The target is a bacterial RNA-binding protein, or possibly one domain of it. Its site spans a helical surface, where an exposed phenylalanine sits among polar residues, and neighbouring strands rich in charged side chains.

Target sequence: MARGPERIGDVLAQLTARRGFAGIRRAGVCEAAWREAAGELAARYSRVGMIRRGKLEVTVANSTLVQELSFQKPALLKALARLLPDERIQDLRFRVGAID

The starting binder, an antibody Fv: VH: EVKLHQSGAELVNPGASVKISCKAPGYSFTSDPMEWVKQRPGHGLEWIGEIDPEDGKTNYNEKFKDKATFTADTSSNTAYMQLSSLTSDDSAVYYCAKLNTKYWGQGTTVTVSS VL: DIELTQSPSSMYASLGERVTITCKASQDIEKTLNWFQQKPGKSPKTLIYHASKLVDGVPSRFSGSGSGQDYSLIISSLEFEDMGIYYCLQFSEKQYTFGGGTKLELK

This is the structural model for those sequences.
Amino acid sequence: MARGPERIGDVLAQLTARRGFAGIRRAGVCEAAWREAAGELAARYSRVGMIRRGKLEVTVANSTLVQELSFQKPALLKALARLLPDERIQDLRFRVGAID
Amino acid sequence: EVKLHQSGAELVNPGASVKISCKAPGYSFTSDPMEWVKQRPGHGLEWIGEIDPEDGKTNYNEKFKDKATFTADTSSNTAYMQLSSLTSDDSAVYYCAKLNTKYWGQGTTVTVSS
Amino acid sequence: DIELTQSPSSMYASLGERVTITCKASQDIEKTLNWFQQKPGKSPKTLIYHASKLVDGVPSRFSGSGSGQDYSLIISSLEFEDMGIYYCLQFSEKQYTFGGGTKLELK
């Protein structure tokens, strides 16, 4: 669920980091949606990236988790369509990489 | 619906080359590596290798690195495998697949005439 | 390369029988193993991923178990439609390798 910019904290963030404000909020919403869709454990070992050409990029700690999530794609995409309807996510792209 | 569609059967002479195509839906073509698998009659399955269509990076099974060459064309959502210097041992059914998912191509039969 | 040894290479079984097919890896693969079914003239079909997880749409009579080097595919009550060849695949490291296959035929 996108949060409105009228929150007092959002206004203050705009005063100090205006150019990045909308991007920061969208990234947080995507991260929260991913955690809800994939579950807490999978989210701990993964990192949501950008949406490019209808694909949500997700960095994942190891190849075992890549396969786990890939086989769950239908359920994950259904959940993400509900949680992020305006993003029009058509697919997920998983890559192994460092999780900080 | 995501389906992988392969090119048709090939009958080729020893020493020649053949190029097999595998087409995927556009939104999913670059989402996962494309895997290639060999199945000889009466034999099991062998992993030939893979290509990541997003960046063109390949990984080949050492056994096939001098036999197979992978390419991908994102404008047509099609992956290709070229097999070179064909011998009778190359007569087989060849599959494309996205092994991180459940999707397989229908197979392409290559027959090398003796 | 990691070798996968399937046993048996072929077997006969009766309808309703419990069938067990094994796959032994040459090293610990930490459950990074899939099972496939192939019916004559058709492409392989993925049944099990991560050693024990059932792919959506696969009948619940199929199950997988194992860890380390030793893995099993189990059909709790054999149906006529279960005839075919079964393969295991390790994806613990590139180069991926398949087992030799197990042909399951009706007695």

All structures and binding effects described here are computed, not measured. Binder residues are labelled HC (heavy chain) or LC (light chain), and unlabelled residues are the target's. Numbering runs sequentially along each chain. Each candidate is made from, and compared with, the best design so far, called the working design.

## Candidate 1: LC Y49H

LC Y49, a framework residue, packs against target E68 and F71. In the LC Y49H variant, the predicted interaction with the target is weakened. No reliable bound structure emerges, so the new contacts are unknown. Histidine's smaller, more polar ring probably covers F71 less well.

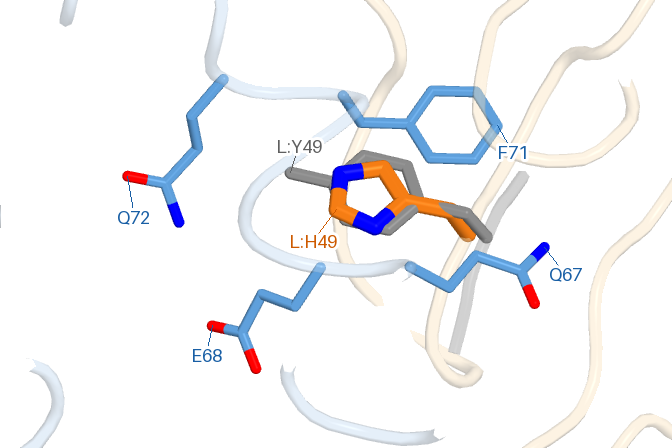
LC Y49H near target E68 and F71, with the old side chain gray, the new one orange and target residues blue. Dashes in these pictures mark polar contacts in a single prediction; the description keeps to bonds found in a majority of the models.

## Candidate 2: HC D32S, LC N34G

HC D32 forms a salt bridge with K73 but lies near the like-charged D91, while LC N34 grazes Q67 and F71. Changing them to serine and glycine decreases predicted affinity, and the working design stands. The binding pose is uncertain, and the effects of removing the charge and removing the amide cannot be separated.

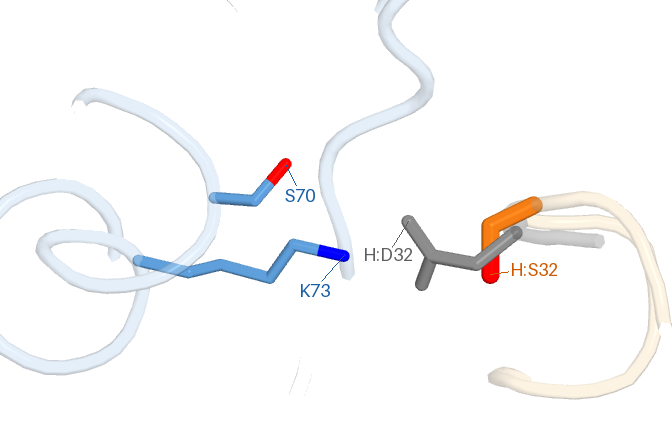
HC D32S with target S70 and K73.

## Candidate 3: HC S31D, HC N100Y

HC S31, in CDR-H1, packs on K55 and hydrogen-bonds to D91. HC N100, in CDR-H3, lightly touches V66, Q67, S70 and F71. With aspartate and tyrosine in their places, predicted affinity falls far below the working design's, and no dependable pose is found. Aspartate may be repelled by D91, though the bulky tyrosine could also contribute.

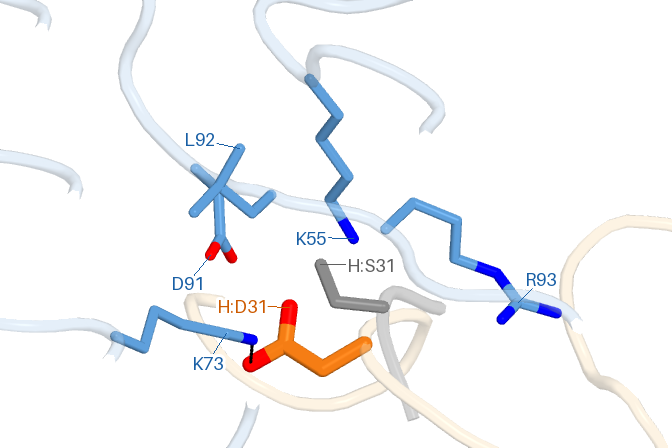
HC S31D with target K55, D91 and R93.

## Candidate 4: HC S31H, LC F91Q

Histidine replaces HC S31, the partner of K55 and D91, and glutamine replaces LC F91, which packs on Q67. This variant is predicted to associate much less readily than the working design. Its placement is unresolved, but crowding at the strands and lost nonpolar packing at the helix are both plausible causes.

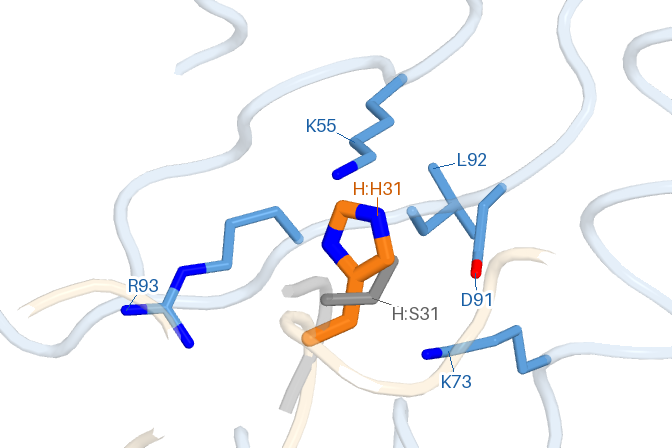
HC S31H with target K55, D91 and R93.

## Candidate 5: HC K102L

HC K102 makes only glancing contact with F71. The predicted outcome of substituting leucine is a loss of affinity, with no trustworthy pose. So faint a contact does not explain the loss, though lysine's reach or charge may matter to CDR-H3.

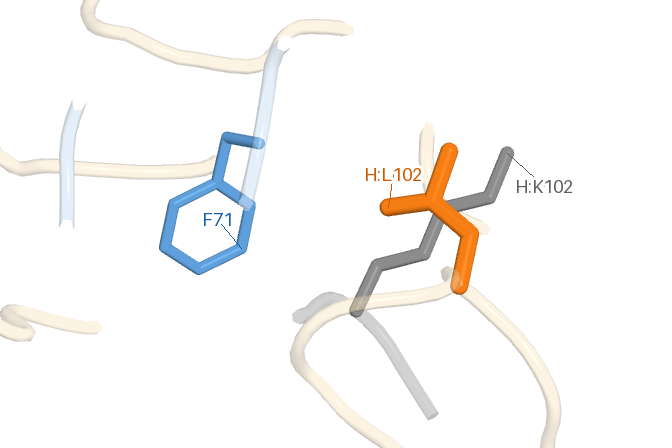
HC K102L with target F71.

## Candidate 6: HC S31D, LC Y49R

These substitutions replace the HC S31 hydroxyl beside D91 and the LC Y49 ring against E68 and F71. The modelled interaction is greatly weakened, and the complex is poorly defined. Arginine could in principle pair with E68, but any such benefit appears outweighed by the missing ring, the acid near D91, or both.

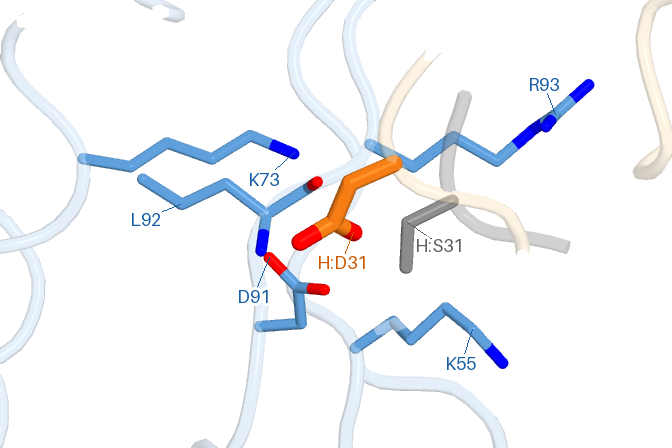
HC S31D overlaid on the working design's pose, with target K55, D91 and R93.

## Candidate 7: HC N100L, LC Y49L

Leucine replaces both HC N100, which brushes the helix from V66 to F71, and LC Y49, which lies on E68 and F71. The double change sharply decreases predicted affinity and leaves no credible pose. Hydrophobicity alone seems insufficient here, since leucine offers neither a flat ring nor a hydrogen-bonding group.

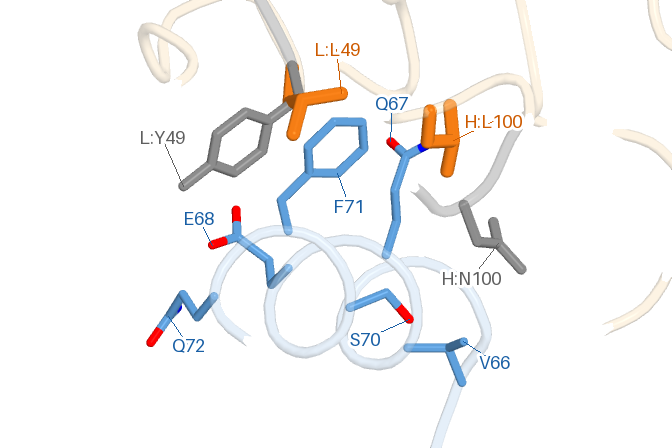
HC N100L and LC Y49L overlaid on the working design's pose, with target Q67, E68, S70 and F71.

## Candidate 8: HC D55Q, HC N100T

HC D55 forms a salt bridge with R95, and HC N100 sits loosely against the helix. With glutamine and threonine there, computed affinity is lower than the working design's. The new contacts cannot be assigned, but neutralising the partner of R95 or shortening the polar side chain in CDR-H3 could account for the loss.

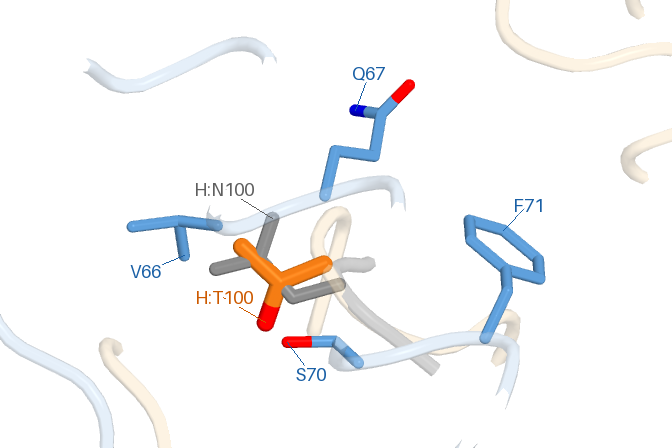
HC N100T with target V66, Q67, S70 and F71.

## Candidate 9: HC S31Q, LC H50Y

Glutamine replaces HC S31 beside K55 and D91, and tyrosine replaces LC H50, which packs on T64. The variant is expected to associate far less readily and has no settled pose. Both side chains grow, so either may overfill its space.

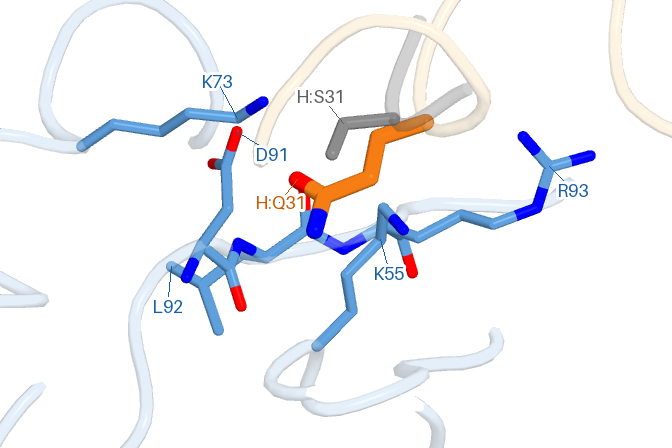
HC S31Q overlaid on the working design's pose, with target K55, D91 and R93.

## Candidate 10: LC Y49R, LC F91Y

Both original rings rest on the helix, LC Y49 on E68 and F71 and LC F91 on Q67. The prediction for arginine and tyrosine is a large loss of affinity, without a reliable structure. This fits a preference for tyrosine at LC 49, although the added hydroxyl at LC 91 may carry its own cost.

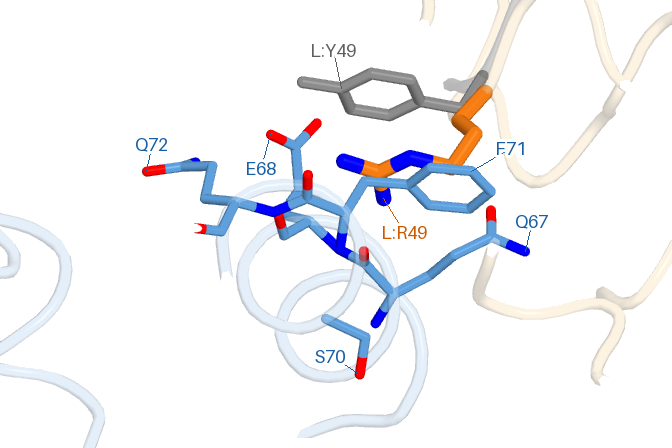
LC Y49R overlaid on the working design's pose, with target Q67, E68 and F71.

## Candidate 11: HC E54D, HC N100P

HC E54 packs along R93, while HC N100 skims the helix. In the variant with aspartate and proline, the predicted interaction is weakened and the pose is indeterminate. Aspartate keeps the charge but shortens the reach, and proline restricts the loop backbone. Either might disturb the fit.

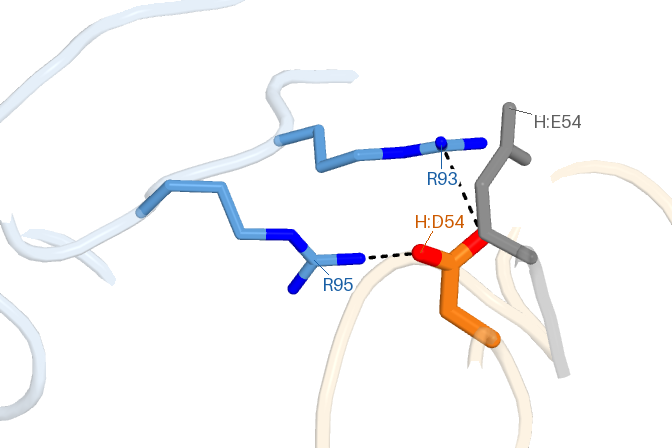
HC E54D with target R93 and R95.

## Candidate 12: HC S31Y, HC T101I

Tyrosine replaces HC S31 at K55 and D91, and isoleucine replaces HC T101, which just reaches F71. The change greatly decreases predicted affinity, and no convincing complex forms in the model. Every replacement of HC S31 so far is larger than serine and accompanies a large loss. That suggests a tight space, although each comes with a second substitution.

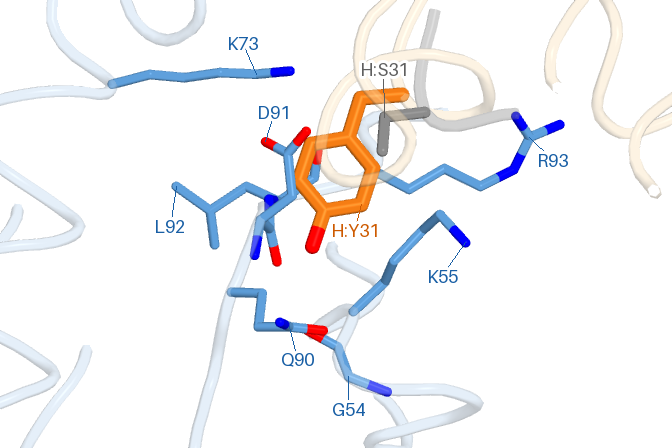
HC S31Y overlaid on the working design's pose, with target K55, D91 and R93.

## Candidate 13: HC L99G, LC V55N

HC L99 has marginal contact with Q67 and F71, and LC V55 packs on F71. With glycine and asparagine in their places, predicted affinity rises far above the working design's, and this candidate takes over.

LC N55 still packs on F71, and HC G99 only grazes S70 and F71. The new contacts arise nearby: HC N100 packs on Q67 and hydrogen-bonds to S70, and HC K102 hydrogen-bonds to the F71 backbone. The salt bridge from HC D32 to K73 is lost, so it appears dispensable. Removing leucine may let CDR-H3 settle against the helix, but neither substitution can be credited alone.

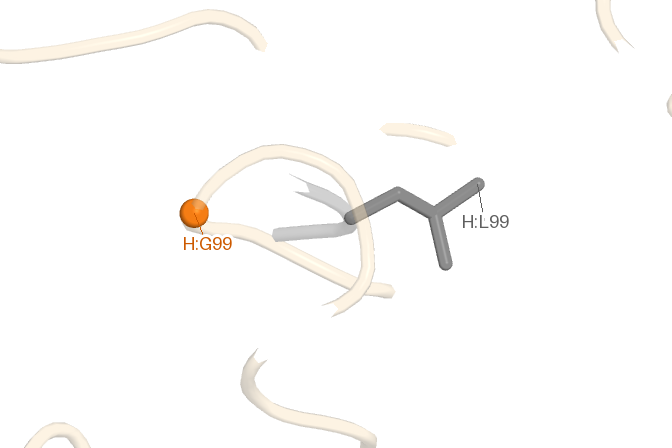
HC L99G, with the earlier binder overlaid on the candidate's pose and no target residue near enough to draw.

## Candidate 14: HC Y27W

In the working design, HC Y27 makes only slight contact with K55 and D91. The tryptophan variant is predicted to associate more readily and is carried forward. HC W27 packs on D91 and hydrogen-bonds through its backbone to K55, while HC T30 gives up its bond to K55. The broader ring probably fits more closely against the strands.

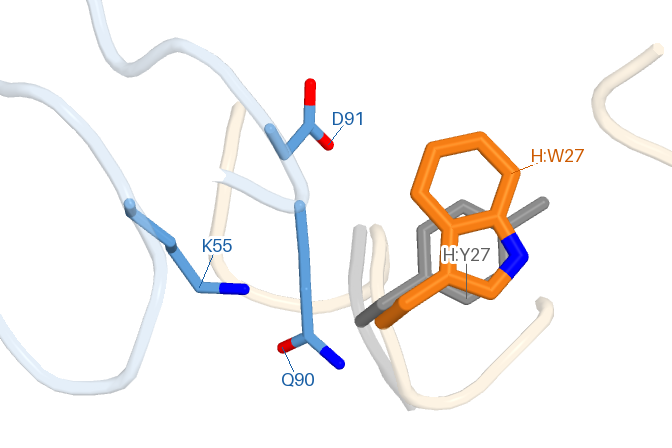
HC Y27W with target K55, Q90 and D91.

## Candidate 15: HC N100Y, LC N55S

HC N100 now packs on Q67 and S70, bonding to Q67 through its backbone and to S70 through its side chain. LC N55 packs on F71. The predicted outcome of tyrosine and serine here is a loss of affinity, so neither is kept.

HC Y100 retains the backbone bond and packs on V66 and S70, but loses the hydrogen bond to S70. LC S55 scarcely reaches F71. Packing of HC K102 on P74 and of LC K53 on E68 also disappears. Gains elsewhere, including a bond from LC N34 to Q67, apparently do not compensate.

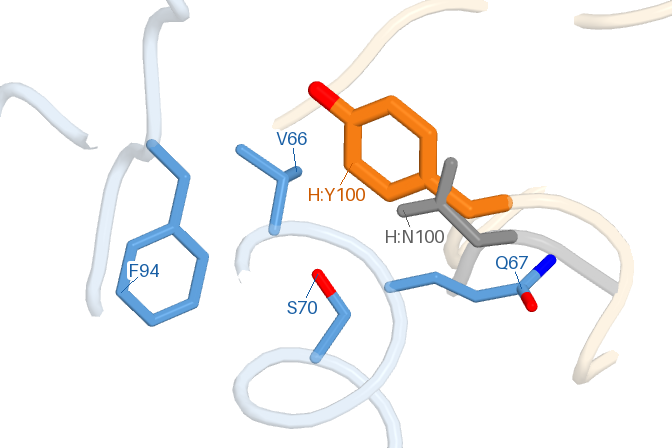
HC N100Y with target V66, Q67 and S70.

## Candidate 16: HC G99N, LC F91L

HC G99 lightly touches S70 and F71, and LC F91 packs on Q67. In the variant with asparagine and leucine, the predicted interaction is strengthened, making it the working design.

LC L91 keeps the packing and adds a backbone hydrogen bond to Q67. LC T32 gains a bond to T64 and LC H50 packs on E68, while HC N100 loses its packing on S70 and LC E93 its packing on S63. HC N99 remains peripheral, showing that glycine is not required there. The smaller leucine may let the light chain sit closer, though its effect is not isolated.

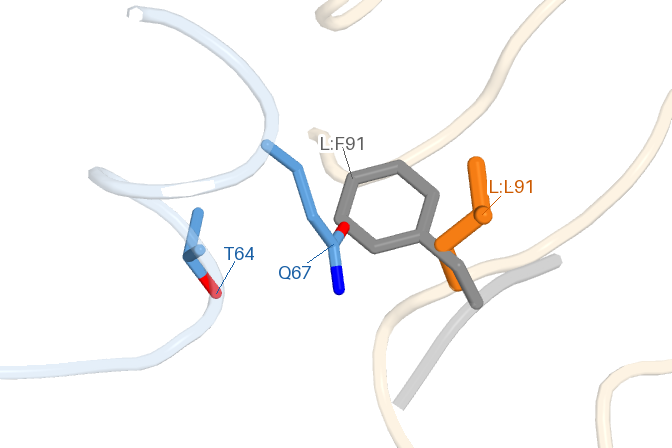
LC F91L with target T64 and Q67.

## Candidate 17: HC S28T

HC S28 lies at the fringe of K55 and D91. Changing it to threonine leaves predicted affinity about the same, and serine stays. HC T28 hydrogen-bonds to D91, and HC T30 regains its bond to K55. Such bonds may do little more than replace bonds to water.

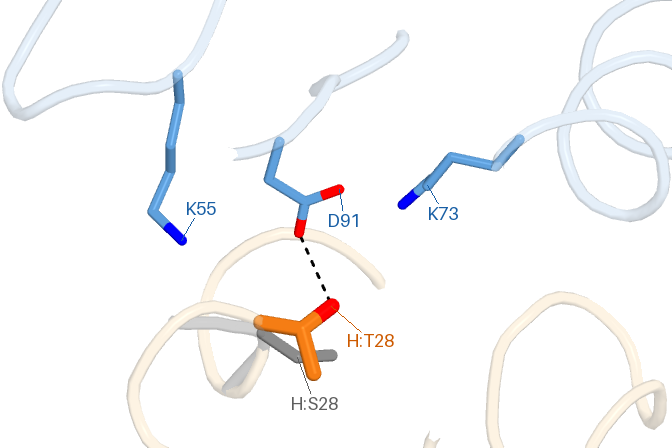
HC S28T with target K55, K73 and D91.

## Candidate 18: LC E30G

LC E30 has no steady contact with the target. With glycine there, predicted affinity roughly matches that of the working design, which is retained. LC G30 merely brushes T64, consistent with a position outside the main interface.

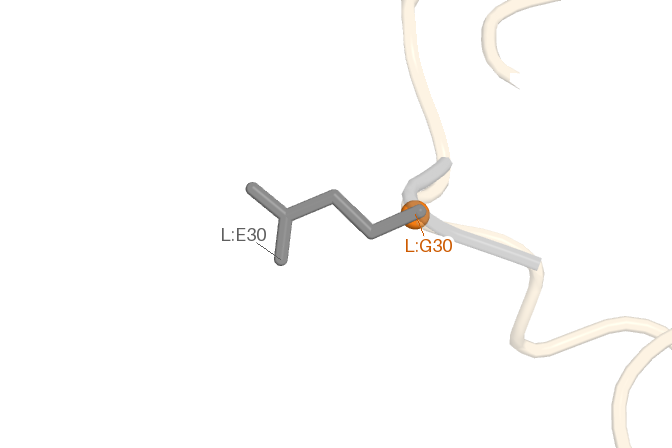
LC E30G, with no target residue near enough to draw.

## The resulting design

Candidate 16 is the best overall, with a confidently modelled interface and far higher predicted affinity than the start. It carries HC Y27W, HC L99N, LC V55N and LC F91L.

Final sequence: VH: EVKLHQSGAELVNPGASVKISCKAPGWSFTSDPMEWVKQRPGHGLEWIGEIDPEDGKTNYNEKFKDKATFTADTSSNTAYMQLSSLTSDDSAVYYCAKNNTKYWGQGTTVTVSS VL: DIELTQSPSSMYASLGERVTITCKASQDIEKTLNWFQQKPGKSPKTLIYHASKLNDGVPSRFSGSGSGQDYSLIISSLEFEDMGIYYCLQLSEKQYTFGGGTKLELK

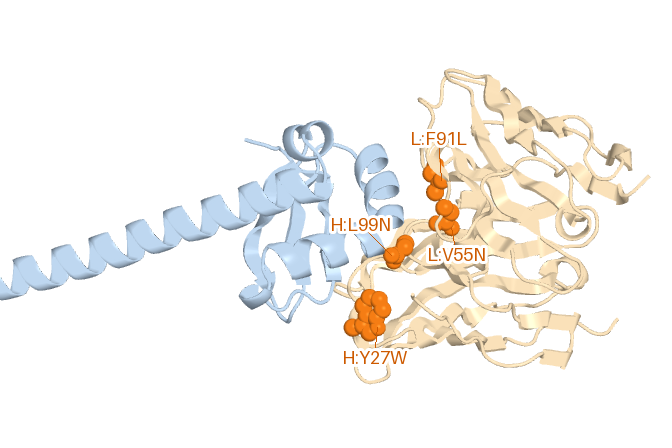
The final complex, with the target pale blue, the binder pale orange and side chains that differ from the start as orange spheres.

On the helical surface, the predictions favor enclosing F71 with LC Y49, LC T46, LC N55 and HC K102. Tyrosine at LC 49 and lysine at HC 102 have the most direct support, since single substitutions at each lower predicted affinity. The polar neighbours of F71 take matched partners: the HC N100 amide for S70, the LC K53 charge for E68, the LC T32 hydroxyl for T64, and LC L91 and LC Y96 for Q67.

On the strands, the predictions favor a broad ring at HC 27 against D91, a small hydroxyl at HC 31 for K55 and D91, and acids at HC 52 and HC 54 facing R93, with the latter also reaching R95.

They weigh against larger residues at HC 31, replacement of HC N100, and the original pairing of HC L99 with LC V55, though that evidence comes from paired substitutions. Extra hydrogen bonds at the rim, as from HC T28, bring no clear predicted benefit.